# Design review: an antibody Fv against the CBM20 domain of DPE2

The antibody covered a surface of β-strands and adjoining loops on the CBM20 domain of *Arabidopsis thaliana* 4-alpha-glucanotransferase DPE2, where acidic side chains lay among tyrosines and valines.

Target sequence: SDQDDSVVVQFKICCPDIGEGTSVYVLGTPEKLGNWKVENGLRLNYVDDSIWEADCLIPKADFPIKYRYCKVQKEDSIGFESGGNRELSLHSIGSKQEYIVMSDGLFRAMPWRG

Starting design: VH: QVQLQESGPGLVKPSETLSLTCTVSGFSILVSWLHWVRQAPGKGLEWLGVIRPRGRKTYNTPFTSRLTISVDTSKNQFSLKLSSVTAADTAVYYCARSQEGAIPHWGQGTLVTVSS VL: EIVLTQSPDFQSVTPKEKVTITCRASQSVGSEAHWYQQKPDQSPKLLIKHTYDLLSGIPSRFSGSGSGTDFTLTINSLEAEDAATYYCQQLKGYKLTFGQGTKLEIK

Predicted complex (target, then binder):
Amino acid sequence: SDQDDSVVVQFKICCPDIGEGTSVYVLGTPEKLGNWKVENGLRLNYVDDSIWEADCLIPKADFPIKYRYCKVQKEDSIGFESGGNRELSLHSIGSKQEYIVMSDGLFRAMPWRG
Amino acid sequence: QVQLQESGPGLVKPSETLSLTCTVSGFSILVSWLHWVRQAPGKGLEWLGVIRPRGRKTYNTPFTSRLTISVDTSKNQFSLKLSSVTAADTAVYYCARSQEGAIPHWGQGTLVTVSS
Amino acid sequence: EIVLTQSPDFQSVTPKEKVTITCRASQSVGSEAHWYQQKPDQSPKLLIKHTYDLLSGIPSRFSGSGSGTDFTLTINSLEAEDAATYYCQQLKGYKLTFGQGTKLEIK
């Protein structure tokens, strides 16, 4: 079935210093992560202590995936984390894995410029 | 196209177990946060608990000893069992699916009466 | 547990007037407060998510505001069909709570 050809991925990020009215999204290459477009992206649930998370069902055919965390405030601003895209491939997780937890640590903020 | 439908007995005897099933369609149960909410006649909404992907569960504190929520992915169903019921458990029971912390999708609700 | 306290519990209002319902959380929920309308014998209906975001099909006379612990639902020009009970809700972490409800009637 179609569900046998998909993997559940949990995205989890710590995003401190988030302003009022700001939320955290995951954007990335698969359609389920919006093809990098915020209007179709995965909005995370706020948990506590700056932690945001959500689960997403991603077709195995869409792997390897590239993704980044992004701060979103209504429709007016988008702030991607700094650094390169995060990546996940099926080769690193085995062919029978049905669930993957991506505990991605800290939202990567832009370094201070001197 | 997203649908949730409660089913189960409308009458349960005191001290027995209230058992309900929610049949879902139009979305993947595997990535969904699925809730039970009840409403006693004339009262407000009372959240009972949630089941999340990988069978993770959180119950409202007063119900932790009596409540079981489970999922059957092959049948597109999740269920509620509430043991040792009393008249205080008489309510309309809703199943619901949250998205982004809010609940856009509700079942129609089913009245369960606890009576001798 | 995050307790949501609504005010008022009940309000009788003249059509076309502005209605304000408040929701106070016992702890900050950021912008993660949501509003529902429930008419007799119906399931709750989500009106506003994330404090401000009107769902598709909801009349523009409904609006939401607030942040942190204090949230407000406003109906700018009350219509007869707006008579209902209104609830706020949050889901911080994994535990969901509703406010106690505000019943709105038409004079």

All structures and changes in binding came from computation, and none was measured. Numbering runs sequentially along each chain, without an antibody scheme. Each mutant was built on the working design, the best up to that point.

## Mutant 1

Heavy-chain p.Arg56Ile with light-chain p.Leu91Trp/p.Lys92Val was predicted to lose much affinity. Heavy-chain Ile56 gave up a salt bridge to target Asp55. Light-chain Val92 kept target Tyr46 but lost Asp48, while light-chain Trp91, like the leucine, only grazed Tyr46. Removing two positive charges beside acidic residues may have been costly. The starting design stayed.

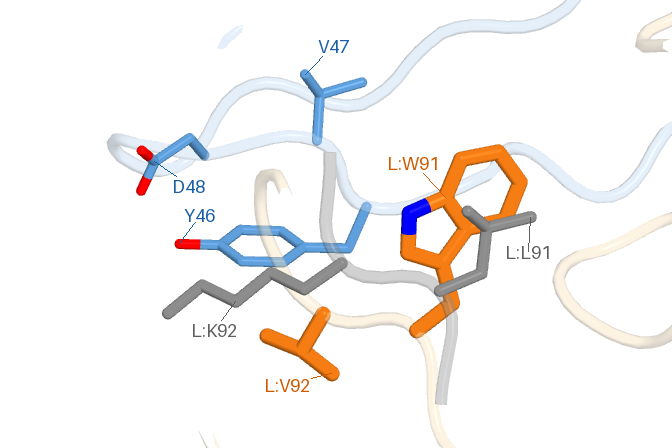
Light-chain p.Leu91Trp/p.Lys92Val near target Tyr46, Val47 and Asp48, with old side chains gray, new ones orange and target residues blue. Throughout, dashed lines are the polar contacts of just the one model drawn; a bond that most other predictions lack is treated as absent in the text.

## Mutant 2

All told, heavy-chain p.Gly101Asn with light-chain p.Gly30Leu/p.Gly93Asn bound more strongly in the model and became the working design. Heavy-chain Asn101 kept a backbone hydrogen bond to target Asn45, adding packing there and a bond to the Tyr46 backbone. Light-chain Leu30 newly rested against target Tyr46, and light-chain Asn93 preserved a backbone pairing with target Val47. No single mutation could be credited.

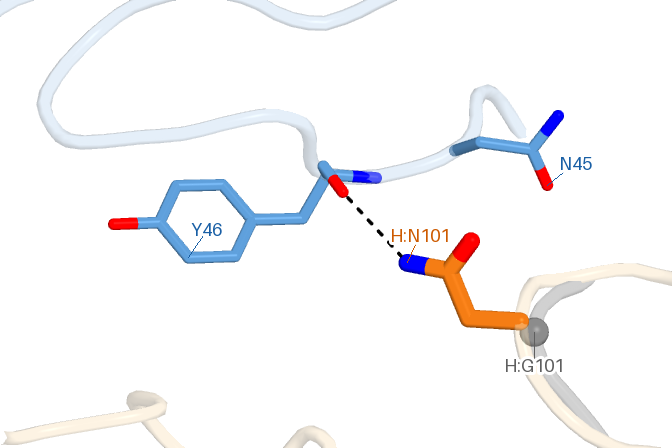
Heavy-chain p.Gly101Asn beside target Asn45 and Tyr46.

## Mutant 3

Engineered into the working design, heavy-chain p.Trp33Arg/p.Arg54Ile and light-chain p.Lys92Arg/p.Leu96Val slightly tightened predicted binding and were carried forward. Heavy-chain Arg33 traded packing against target Asn45 for salt bridges to Glu53 and Asp55, and light-chain Arg92 gained one to target Asp48. Losses may have offset this charge pairing: heavy-chain Arg52 released target Glu53, and heavy-chain Ile54 could not hydrogen-bond to target Gln10. Light-chain position 96 remained out of steady contact.

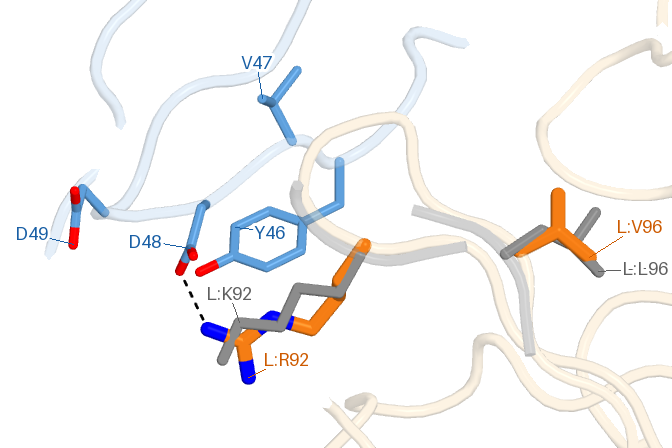
Light-chain p.Lys92Arg/p.Leu96Val with target Tyr46 through Asp49.

## Mutant 4

Heavy-chain p.Arg33Trp/p.Asn101Gly with light-chain p.Leu30Ser, set against the working design, was a far weaker predicted binder and was dropped. Heavy-chain Trp33 hydrogen-bonded to target Asp55 but lacked both salt bridges, and heavy-chain Gly101 lost the bond to target Tyr46. Light-chain Ser30 still touched that tyrosine, though serine offers less nonpolar surface than leucine.

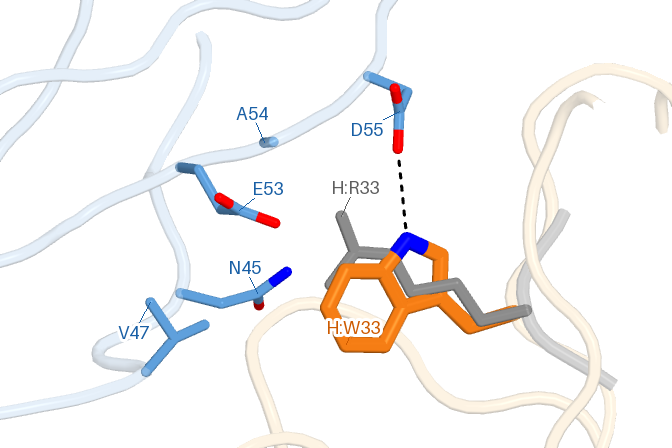
Heavy-chain p.Arg33Trp near target Asn45, Glu53 and Asp55.

## Mutant 5

Heavy-chain p.Leu30Arg/p.Arg33Trp/p.Ile54Arg with light-chain p.Asn93Gly was expected to bind about as well as the working design, which stayed. Heavy-chain position 33 again lost its salt bridges. However, heavy-chain Arg30 left target Gln3 for Asp4, Val8 and the Glu98 backbone, and heavy-chain Arg54 regained target Gln10. Gains and losses plausibly cancelled.

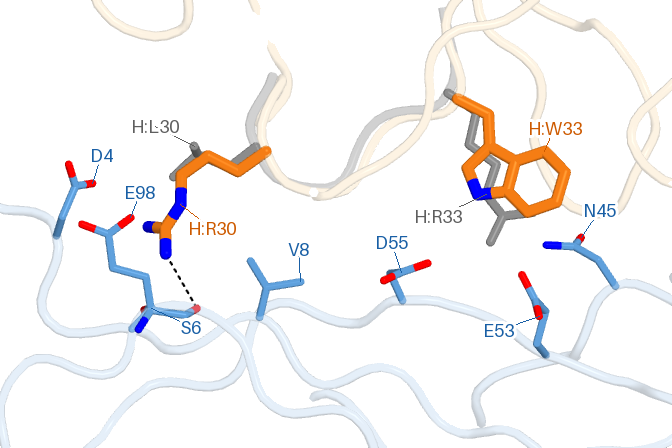
Heavy-chain p.Leu30Arg/p.Arg33Trp with target Asp4, Val8, Glu53, Asp55 and Glu98.

## Mutant 6

Heavy-chain p.Leu30Arg alone was predicted to gain a little affinity and was adopted. Where leucine had simply leaned against target Gln3, arginine hydrogen-bonded to the Gln3 and Ser6 backbones and lay against Val8. Its long stem and hydrogen-donating tip apparently suited this mixed patch.

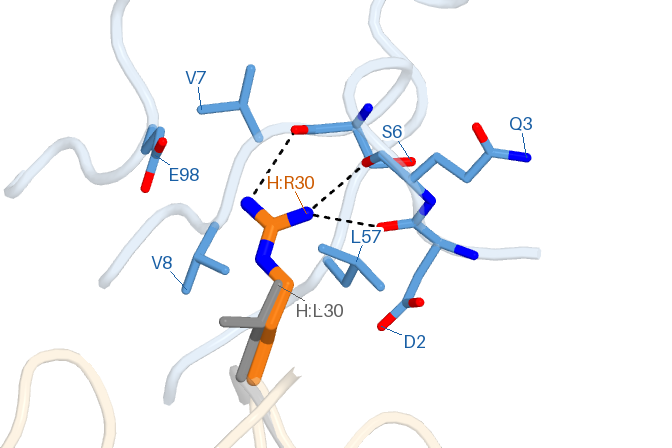
Heavy-chain p.Leu30Arg beside target Gln3, Ser6 and Val8.

## Mutant 7

Overall, heavy-chain p.Arg30Lys/p.Arg33Asn/p.Glu100Trp with light-chain p.Glu32Tyr bound much more weakly in the model and was discarded. Heavy-chain Lys30 and Asn33 scarcely reached the target, although heavy-chain Trp100 kept the glutamate's contacts. Light-chain Tyr32 exchanged a salt bridge to target Arg43 for packing against Tyr46 and Trp52. The added aromatic contact probably could not repay the lost polar bonds.

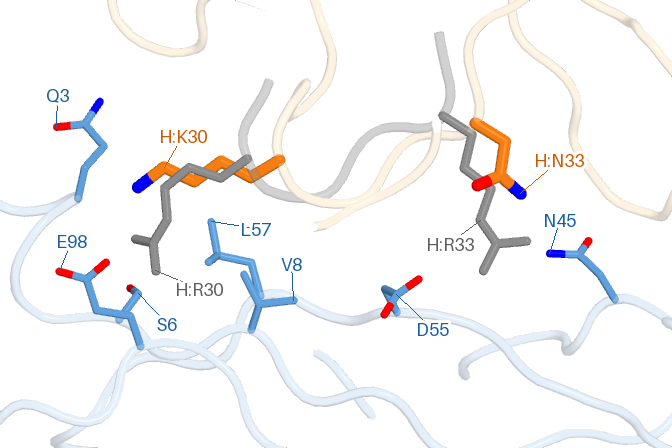
Heavy-chain p.Arg30Lys/p.Arg33Asn near target Gln3, Val8, Asn45 and Asp55.

## Mutant 8

Introduced together, heavy-chain p.Gln99Ile/p.Asn101Gly and light-chain p.Leu55Val/p.Asn93Gly roughly preserved predicted binding and were not retained. Both glycines kept their backbone bonds, to target Asn45 and Val47, suggesting that the asparagine side chains were dispensable here. The other two positions had no steady target contact before or after.

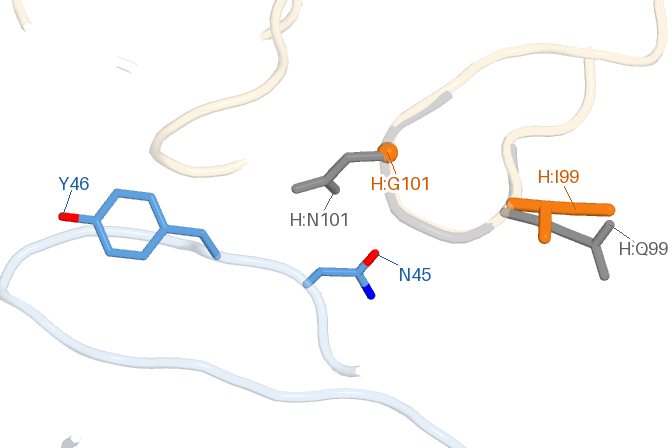
Heavy-chain p.Gln99Ile/p.Asn101Gly with target Asn45 and Tyr46.

## Mutant 9

Heavy-chain p.Arg33Trp, compared with the working design, was a weaker predicted binder, so arginine stayed. Packing against target Asn45 and a hydrogen bond to Asp55 replaced the two salt bridges. Heavy-chain Arg52 recovered its bridge to target Glu53, apparently without making up the difference. This isolated change supported a positive charge at heavy-chain position 33.

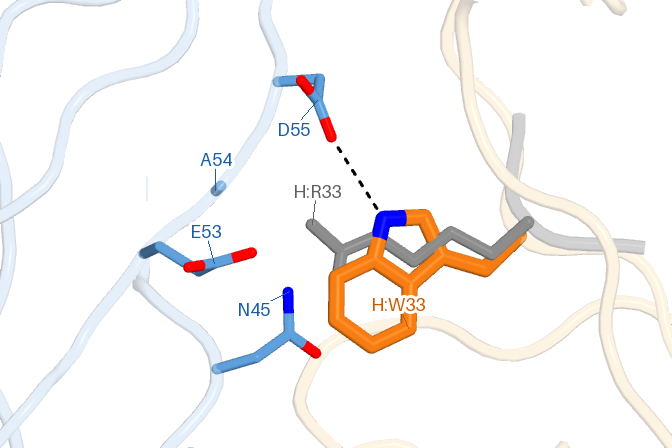
Heavy-chain p.Arg33Trp beside target Asn45, Glu53, Ala54 and Asp55.

## Mutant 10

Heavy-chain p.Asn101His was expected to bind far less avidly and was rejected. Histidine kept asparagine's contacts and added packing against target Tyr46, while contacts elsewhere lapsed, including the heavy-chain Glu100 backbone bond to target Asn45. The ring may have crowded a site that accepted glycine and asparagine, but the contacts did not explain so large a drop.

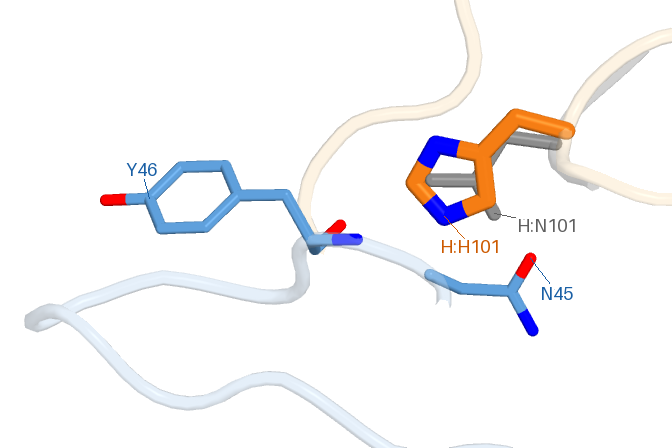
Heavy-chain p.Asn101His next to target Asn45 and Tyr46.

## Mutant 11

Light-chain p.Asn93Trp was predicted to lose a little affinity and was set aside. Tryptophan kept the backbone pairing, spread across target Val47, Asp48 and Asp49, and hydrogen-bonded to Asp48. Meanwhile, heavy-chain Val31 lost target Asp55 and Cys56, so the extra bulk may have shifted the overall fit.

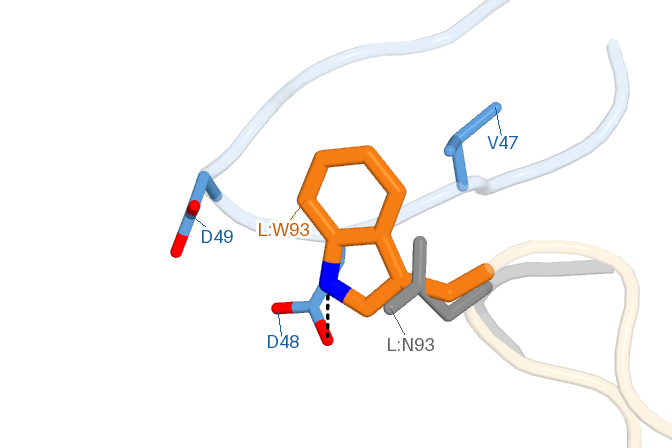
Light-chain p.Asn93Trp with target Val47, Asp48 and Asp49.

## Mutant 12

On balance, heavy-chain p.Glu100Leu bound about the same in the model, and glutamate stayed. Leucine preserved both the packing against target Arg43 and the backbone bond to Asn45, suggesting that negative charge contributed little here.

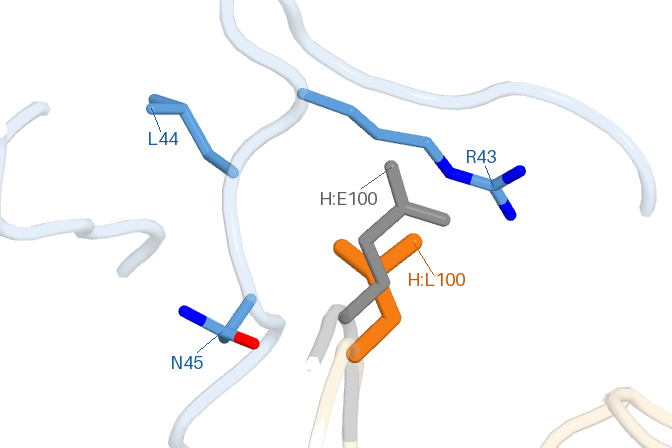
Heavy-chain p.Glu100Leu beside target Arg43, Leu44 and Asn45.

## Mutant 13

Built into the working design, heavy-chain p.Arg30Lys/p.Ile54Phe/p.Glu100Asp greatly loosened predicted binding and was not kept. Heavy-chain Lys30 lost arginine's bonds to the target backbone, while heavy-chain Asp100 retained glutamate's contacts. Heavy-chain Phe54 reached beyond target Tyr99 to Val8, Gln10 and Val101, but heavy-chain Val31 and Arg33 lost their packing and salt bridge with target Asp55. Disruption there was a plausible cause, though no mutation was isolated.

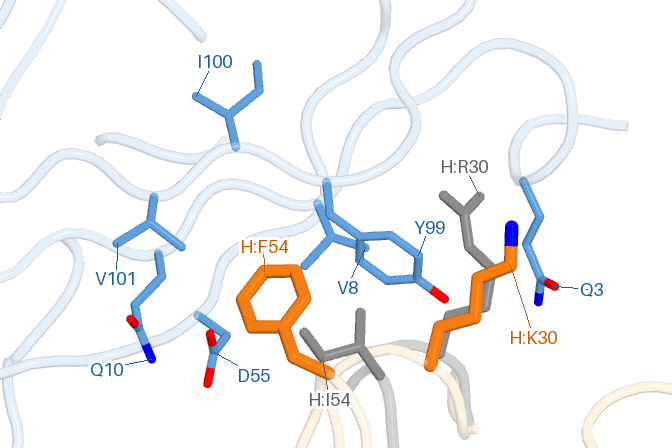
Heavy-chain p.Arg30Lys/p.Ile54Phe near target Gln3, Val8, Gln10, Asp55 and Tyr99.

## Mutant 14

Heavy-chain p.Asn101Gly with light-chain p.Ala33Leu/p.Asn93Gly was a roughly equivalent predicted binder and did not replace the working design. The backbone bonds to target Asn45 and Val47 again survived removal of the asparagine side chains. Light-chain position 33 made no steady target contact either way.

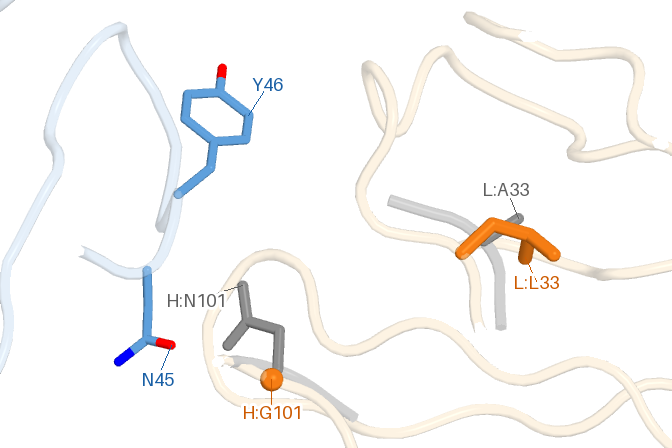
Heavy-chain p.Asn101Gly and light-chain p.Ala33Leu with target Asn45 and Tyr46.

## The final design and the target's preferences

Mutant 6 was the best overall, with far stronger predicted binding than the start and a confidently modelled interface. It carried heavy-chain p.Leu30Arg/p.Trp33Arg/p.Arg54Ile/p.Gly101Asn and light-chain p.Gly30Leu/p.Lys92Arg/p.Gly93Asn/p.Leu96Val.

Final design: VH: QVQLQESGPGLVKPSETLSLTCTVSGFSIRVSRLHWVRQAPGKGLEWLGVIRPIGRKTYNTPFTSRLTISVDTSKNQFSLKLSSVTAADTAVYYCARSQENAIPHWGQGTLVTVSS VL: EIVLTQSPDFQSVTPKEKVTITCRASQSVLSEAHWYQQKPDQSPKLLIKHTYDLLSGIPSRFSGSGSGTDFTLTINSLEAEDAATYYCQQLRNYKVTFGQGTKLEIK

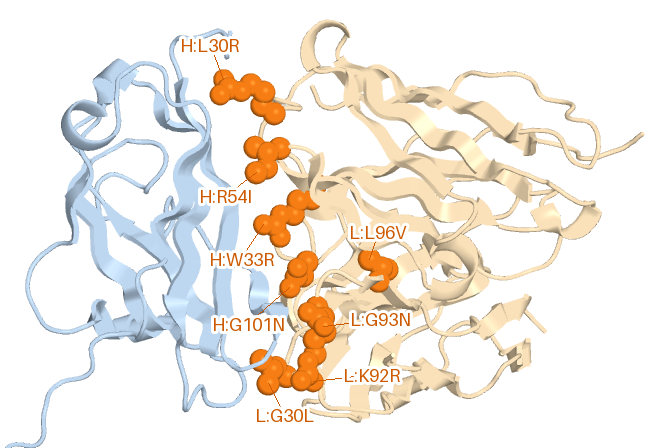
The final complex, with the target pale blue, the binder pale orange and side chains that differ from the start as orange spheres.

The predictions most directly favored arginine at heavy-chain position 33, bridging target Glu53 and Asp55, and more modestly at heavy-chain position 30, bonding to the target backbone. Lysine at the latter appeared only in poorly performing combinations. Light-chain Leu30 against target Tyr46, and the salt bridges from light-chain Arg92 and Glu32 to target Asp48 and Arg43, looked worth keeping but were never tested alone.

Along target Asn45 to Val47, the predictions favored backbone hydrogen bonds with modest side chains: glutamate or leucine at heavy-chain position 100, and asparagine or glycine at heavy-chain 101 and light-chain 93. They argued against histidine at heavy-chain 101, mildly against tryptophan at light-chain 93, and against trading charge pairs for extra packing.